Client: How does a nanobody grip a site that mixes exposed hydrocarbon with charged and polar groups? The target is a histidine phosphatase family protein from Pseudomonadota: MTGILFLRHGPTDWNAEGRVQGQTDVPLNDAGRRSVRTWRLPHYAADWEWHASPLQRAVETAVLLGADPAHLKLDDRLKEIDWGDWEGAILKKLRAEQGETLRRIEARGLDMAPPNGESPRQLTERLAGWLAEAAARRRDICTVCHAGVLRGAYTLATGWDMRRAAPLERGHAWAHLYTLAEDGALTPEALNIRLAASEPPSGYDR

The starting nanobody, numbered sequentially rather than by an antibody scheme, is: EVQLVESGGGLVQAGGSLRLSCVASGITISSSLNAWYRQPPGNERDWVATIFPGGTIYADSVKGRFTVSRDNAKNTLYLQMNSLEPEDTATYYCWDQKGKIWGQGTLVTVSS

This is the structural model for those sequences.
């Protein structure tokens, strides 16, 4: 058994604008870089093996937190959910325009799927595959990823169906520690670890 | 063939300056993470500086003295090294994250 720490990338302009990002390769913004530089990982993770989504916002966050780029392990299975046709859209505007239709799609929980995108269930499946491989390495792991991946890890660990609220902070500057079994199974160990000493700047989680 | 080729190394007196170049061929560096590393004689390879599309990050030992940049039209990464000190003596390597490839290195010797 090993430890695995999940955290979300720092803020981007699309976060501040309320735009759906998905697998669109949006970089950190300057405020986001300043924010990430204030984050402190738990001391026990200082020597852990770094993994990240290959999306630049996750890679840059890992490097800002101390990952050596040459030893940072990237895997496509750690990418954000593919939001398909919704990527780039302002979420509030999308909800205003498609109202009840969007509400019905979202109510499907794990089986919600944006047009030409992937469902959270599909994300949990690719994440489970990566976890099985990661467990075989028998290393403690620090992973920089995305809100959808944080939700997927919690789903795999608890059986959450995404149809009700979960006690999981998915914003910037939060980390989540699980125990990783040899078969890739996750058990929550310490959720909602705050990485920043102060509140994040306004607009990062909007 | 995918290659990174460093140049611009040499002998320089303490307090001097050098500009290193790393020309990429067979791979495009413009949207990737690029980095400079150095290997002092008899020591491990140490990270020096990183450049992303949106910014740069430096090791504390070089901050304020070294500047990483790139020219996307020439597919070339640069390291401007100012106020050189004897402890900056090393073979300098460039790295491209997307290609997971190192250059062959260029030697910088800083004499007192």
């Amino acid at each position: 058994m090993t430890g695995i720490l999940f955290l979300r990338h720092g803020p981007t302009d699309w976060n501040a604008e309320g735009r759906v990002q998905g697998q669109t390769d949006v970089p950190l913004n300057d405020a986001g870089r300043r924010s990430v530089r204030t984050w402190r990982l738990p001391h026990y993770a200082a020597d852990w093996e770094w993994h990240a989504s290959p999306l630049q916002r996750a890679v840059e966050t890992a490097v800002l937190l101390g990952a050596d780029p040459a030893h940072l392990k990237l895997d496509d299975r750690l990418k954000e959910i593919d939001w398909g046709d919704w990527e780039g859209a302002i979420l509030k505007k999308l909800r205003a325009e498609q109202g009840e239709t969007l509400r019905r799609i979202e109510a499907r929980g794990l089986d919600m799927a944006p047009p030409n995108g992937e469902s959270p269930r599909q994300l949990t499946e690719r994440l489970a595959g990566w976890l099985a491989e990661a467990a075989a390495r028998r290393r403690d792991i620090c992973t920089v990823c995305h809100a959808g991946v944080l939700r997927g890890a919690y789903t795999l660990a608890t059986g959450w169906d995404m149809r009700r609220a979960a006690p999981l902070e998915r914003g910037h500057a939060w980390a989540h520690l699980y125990t990783l079994a040899e078969d890739g199974a996750l058990t929550p160990e310490a959720l909602n670890i705050r990485l920043a000493a102060s509140e994040p700047p306004s607009g990062y989680d909007r | 063939e995918v290659q990174l080729v460093e140049s611009g190394g040499g002998l320089v007196q303490a307090g001097g300056s050098l500009r290193l170049s790393c020309v990429a061929s067979g791979i495009t560096i413009s949207s990737s993470l690029n980095a400079w590393y150095r290997q002092p004689p008899g020591n491990e390879r140490d990270w020096v500086a990183t450049i992303f599309p949106g910014g740069t990050i430096y090791a504390d030992s070089v901050k304020g003295r070294f500047t990483v940049s790139r020219d996307n039209a020439k597919n070339t990464l640069y390291l401007q090294m100012n106020s050189l000190e004897p402890e900056d003596t090393a073979t300098y390597y460039c790295w491209d994250q997307k290609g997971k490839i190192w250059g062959q290195g260029t030697l910088v010797t800083v004499s007192s």

Consultant: It has to cover the hydrocarbon while replacing the water that the polar groups give up. Initially, its CDR2 residues F52 and I57 lie on the target helix bearing V59, E60, V63 and L64. Framework Y37, W47 and W102, with CDR3 W95, meet the target's D68 to A70 loop. All structures and outcomes here are computed predictions, untested by experiment.

Client: My colleague thinks P53K/G55T, in CDR2, binds more poorly than the start. Is that true?

Consultant: No, it is predicted to bind far more strongly, and becomes the current lead. The old proline and glycine only graze the target. In a shifted pose, K53 forms a salt bridge with target D25 and a hydrogen bond to the P54 backbone, while T55 hydrogen-bonds to Q56 and rests against E60. Supplying these polar partners probably helps, though the swaps share the credit.

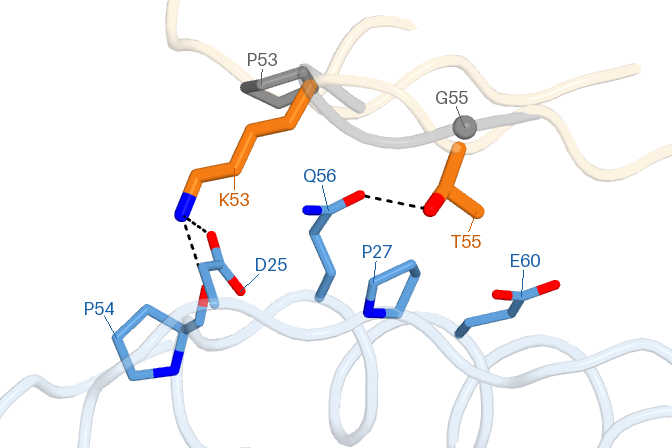
P53K/G55T near target D25, P54, Q56 and E60, with the old binder laid onto the new pose, old side chains gray, new ones orange and target residues blue. Each close-up shows one of several predicted models, with close polar atoms joined by dashes; some don't hold up in repeat predictions, and the text doesn't count them.

Client: Does the A35S/F52V/G54I/Y58P variant lose affinity?

Consultant: No, predicted affinity is about the same, so the lead stays. V52 gives up phenylalanine's contact with target P54 but keeps Q56 and V59, and its backbone bonds to Q56. I54 loses glycine's backbone bond to Q56, while S35 and P58 hardly engage. Binder T55 gains a bond to target R33, so gains and losses may cancel.

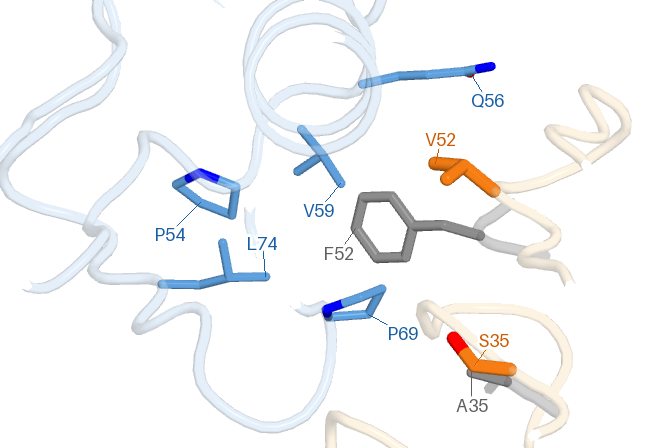
F52V and A35S with target P54, Q56, V59 and P69.

Client: Say we engineered F52L/Q97I into the binder. Gain, loss, or no real change?

Consultant: A large predicted loss. L52 trades target P54 for E60, and binder K53 and G54 lose contacts with Q56. In CDR3, I97 touches target L74 just as glutamine does. A disturbed CDR2 may be responsible, but neither swap is isolated.

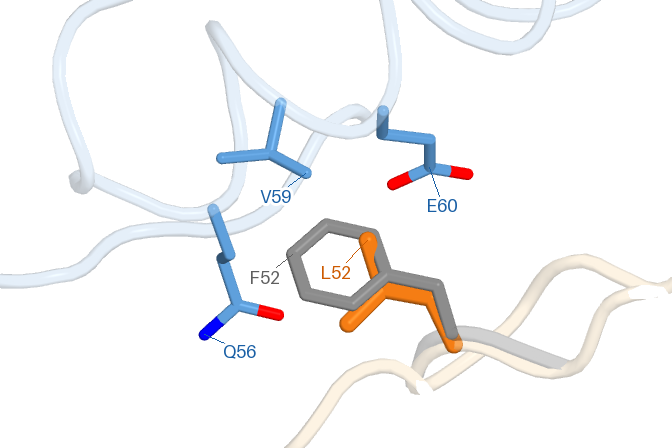
F52L with target Q56, V59 and E60, the old binder laid onto the new pose.

Client: Judge L33V/T50D/F52G/I57F: does binding drop?

Consultant: Yes, predicted binding drops sharply, and no reliable pose emerges. Glycine removes the ring covering target P54, Q56 and V59, while phenylalanine adds bulk where I57 meets E60 and V63. Either could hurt, as could the new charge near target P69.

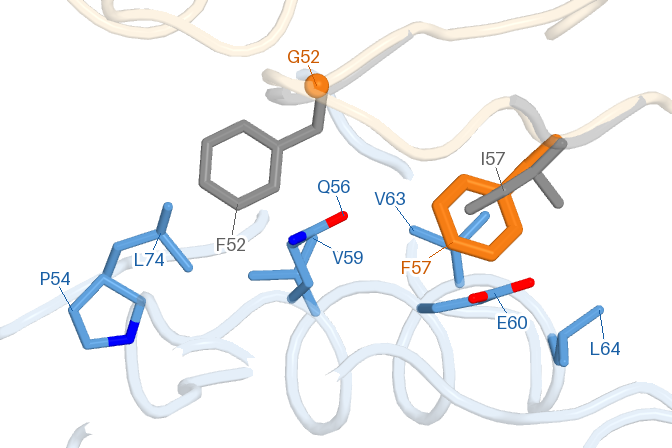
I57F and F52G laid onto the earlier pose, near target P54, Q56, V59, E60 and V63.

Client: My colleague expects F52Y to bind more poorly than the current lead. Your opinion?

Consultant: It is predicted to bind more strongly, and takes the lead. Tyrosine keeps the ring's contacts, reaches target L74 and hydrogen-bonds to the P54 backbone. Binder Q97 also gains a bond to the target's L72 backbone, though G54 loses its bond to Q56. The added hydroxyl seems to satisfy a backbone group without sacrificing packing.

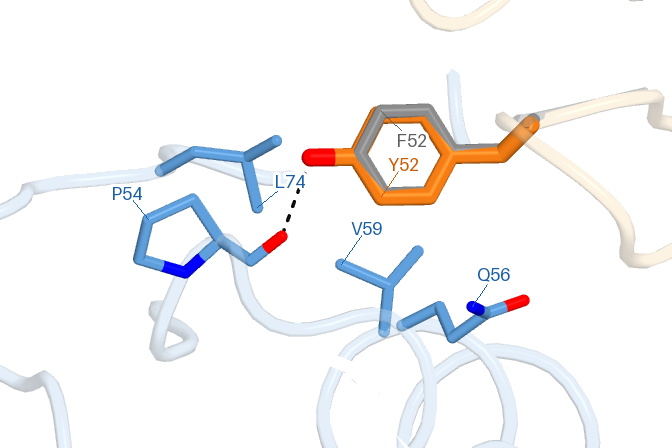
F52Y with target P54, Q56, V59 and L74.

Client: Does Y52L/T55G/G99V/K100Q lose affinity?

Consultant: Yes, a great deal in the prediction, with no dependable pose. The swaps remove the side chains that bond to target P54 and Q56. Binder G99 and K100 have no lasting target contact in the lead, so I suspect the CDR2 changes.

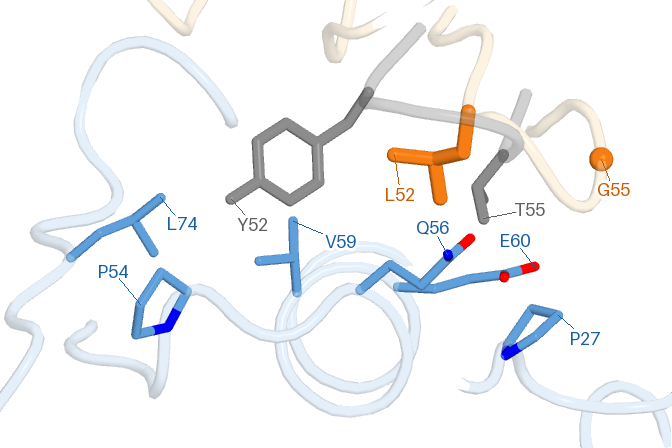
Y52L and T55G with target P54, Q56, V59 and E60.

Client: Suppose we make Q97N alone. Gain, loss, or no real change?

Consultant: No real change is predicted, and it is not kept. The shorter amide leaves target L74 but bonds to the backbone of P69 as well as L72. Meanwhile binder K53 loses its bond to target P54, so this looks like an even trade.

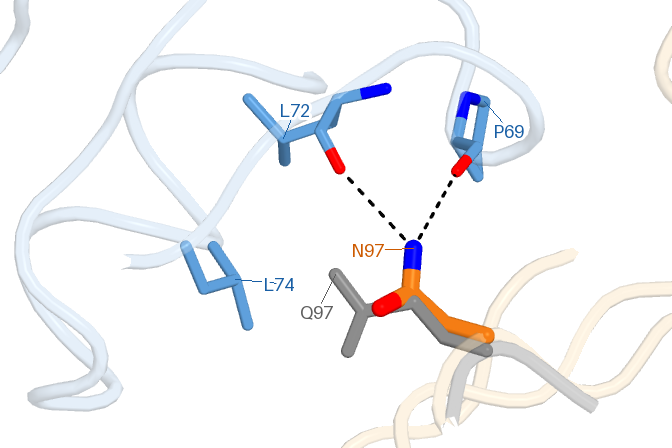
Q97N with target P69, L72 and L74.

Client: Judge T50R/G54M: does binding drop?

Consultant: Yes, steeply in the prediction, and the pose becomes uncertain. In the lead, T50 only brushes target P69, and G54 brushes Q56. A long, charged arginine may not fit beside that nonpolar proline, but methionine could contribute too.

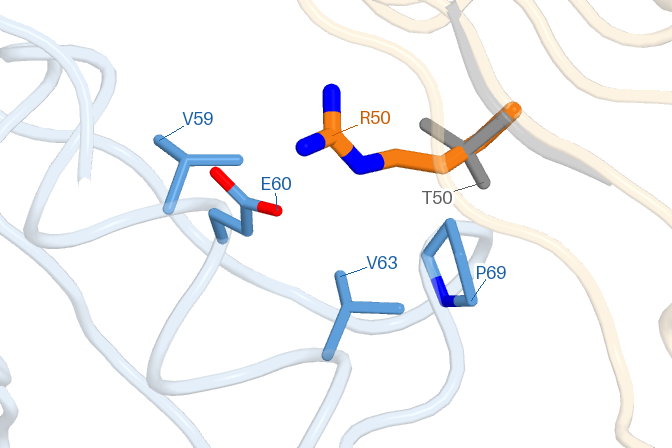
T50R laid onto the earlier pose, near target V59, V63 and P69.

Client: Is my colleague right that Y52N/G54W binds more poorly?

Consultant: Yes, far more poorly by prediction, without a trustworthy pose. Asparagine can hydrogen-bond but lacks tyrosine's reach and broad face against target P54 and V59. Tryptophan may also crowd target Q56.

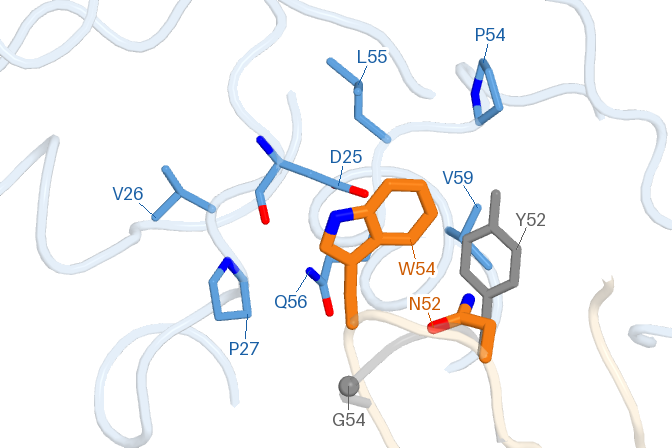
Y52N and G54W laid onto the earlier pose, near target P54, Q56 and V59.

Client: Does S30K/N34L/G54T/Q97N lose affinity?

Consultant: No, it gains predicted affinity and becomes the current lead. T54 bonds to target Q56 through both side chain and backbone, and binder T55 adds a backbone bond there. N97 again bonds to the target backbone at P69 and L72. Since Q97N alone is neutral, T54 is a plausible contributor, although K30 and L34 in CDR1, neither steadily touching the target, could act indirectly.

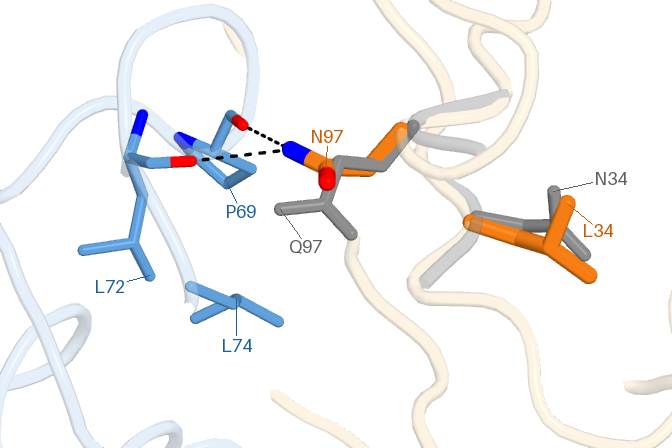
Q97N and N34L, with target P69, L72 and L74.

Client: Say we introduced T55S/I57R. Gain, loss, or no real change?

Consultant: A large loss is predicted. S55 bonds to target E60 instead of Q56, and R57 leaves E60 and V63 for L64. Binder W47 also loses target V63, while Y52 and K53 lose contacts with P54. Uncovering V63 and releasing Q56 probably loosen the whole patch.

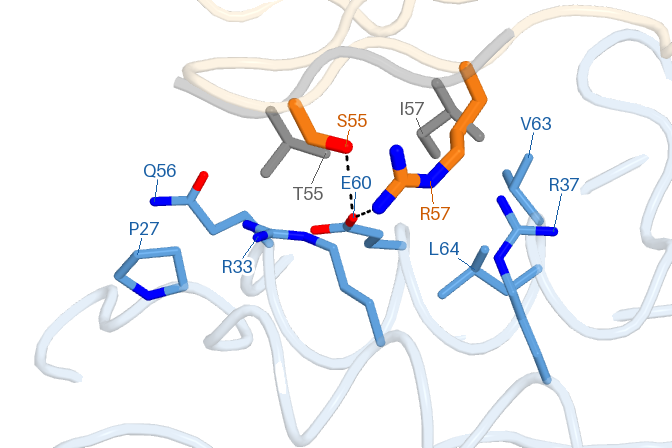
I57R and T55S with target Q56, E60, V63 and L64.

Client: Judge L33Y/Y52H/K53N/T56P: does binding drop?

Consultant: Yes, heavily, says the prediction, which settles on no convincing pose. Neutral asparagine cannot keep the salt bridge to target D25, and histidine is shorter than the tyrosine reaching P54. Y33 adds bulk by target V59, and proline constrains CDR2. The blame cannot be divided.

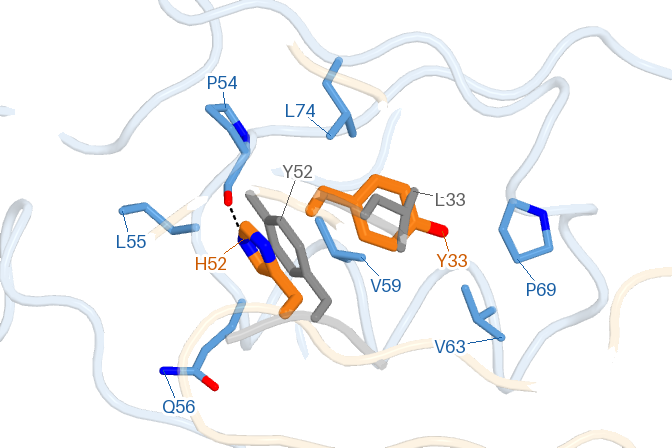
Y52H and L33Y with target P54, Q56 and V59.

Client: My colleague suspects T55N/W95V binds more poorly than the current lead. True?

Consultant: Yes, the predicted loss is large. N55 bonds to target Q56 and E60 but lacks threonine's backbone bond to Q56. V95 scarcely reaches target A70, which tryptophan covers. Lost packing may matter as much as the rearranged bonds.

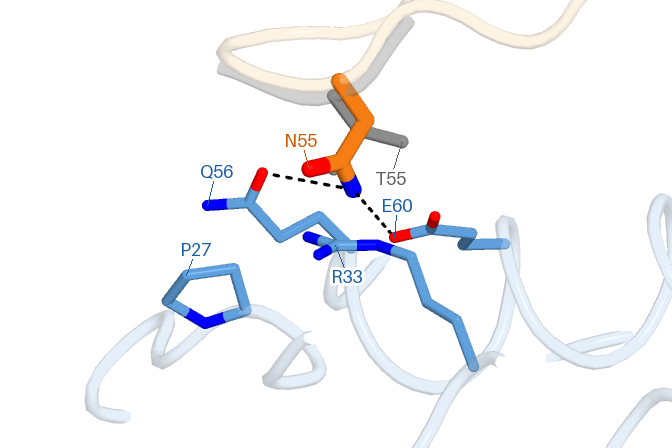
T55N with target Q56 and E60.

Client: Does N97T lose affinity?

Consultant: Yes, predicted affinity is lower. Threonine just skims target P69, and the backbone bonds to P69 and L72 vanish. With glutamine and asparagine performing alike earlier, this position seems to prefer an amide that can reach the backbone.

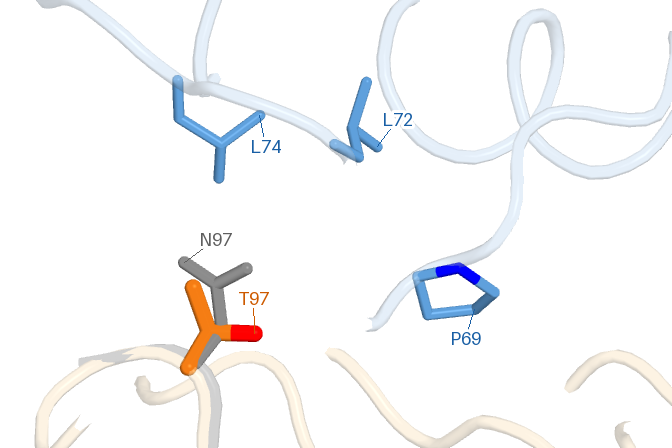
N97T with target P69, L72 and L74.

Client: And with L33Y/Y52M/T55N/K100I, gain, loss, or no real change?

Consultant: A large predicted loss, with no credible pose. Methionine lacks the hydroxyl that bonds to target P54, while Y33 and N55 alter residues meeting V59 and Q56. K100 has only a marginal contact with target L72, making that swap a less obvious suspect.

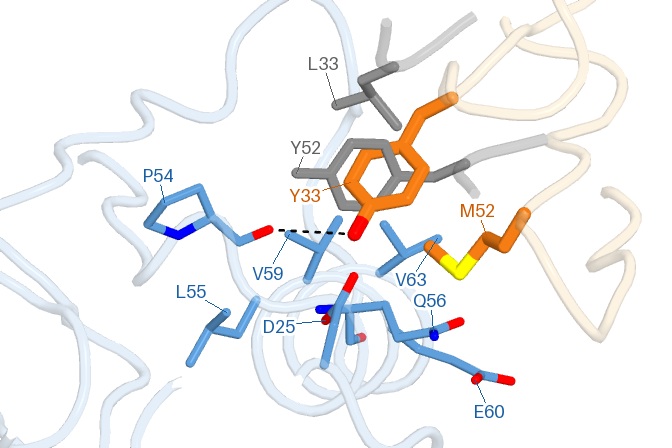
Y52M and L33Y with target P54, Q56 and V59.

Client: Which design comes out best overall?

Consultant: The one carrying S30K/N34L/F52Y/P53K/G54T/G55T/Q97N, predicted to bind far better than the start, with a confidently modelled interface: EVQLVESGGGLVQAGGSLRLSCVASGITIKSSLLAWYRQPPGNERDWVATIYKTTTIYADSVKGRFTVSRDNAKNTLYLQMNSLEPEDTATYYCWDNKGKIWGQGTLVTVSS

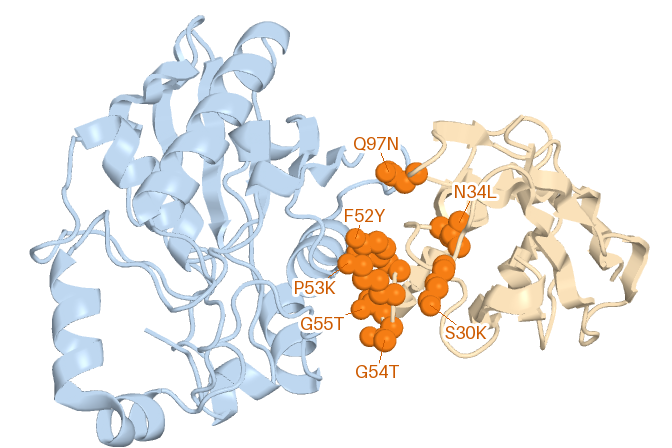
The final complex, target pale blue and binder pale orange, with side chains that differ from the start as orange spheres.

Client: So what does this target want from a binder?

Consultant: The predictions favor a CDR2 that combines packing with well-placed polar groups: tyrosine at 52 against target P54 and V59, lysine at 53 for D25, and threonines at 54 and 55 for Q56. They favor an amide at binder 97, facing the target backbone around L72.

The best model also keeps binder L33 on target V59, I57 and W47 on V63, W95 and W102 on A70, and Y37 bonded to D68, though no single swap probes these. Binder K63 remains near target R37, a possible repulsion.

The predictions discourage threonine at 97 and, less certainly because the swaps come in groups, charge at 50, arginine or phenylalanine at 57, tyrosine at 33, a small residue at 95, and replacing Y52, K53 or T55.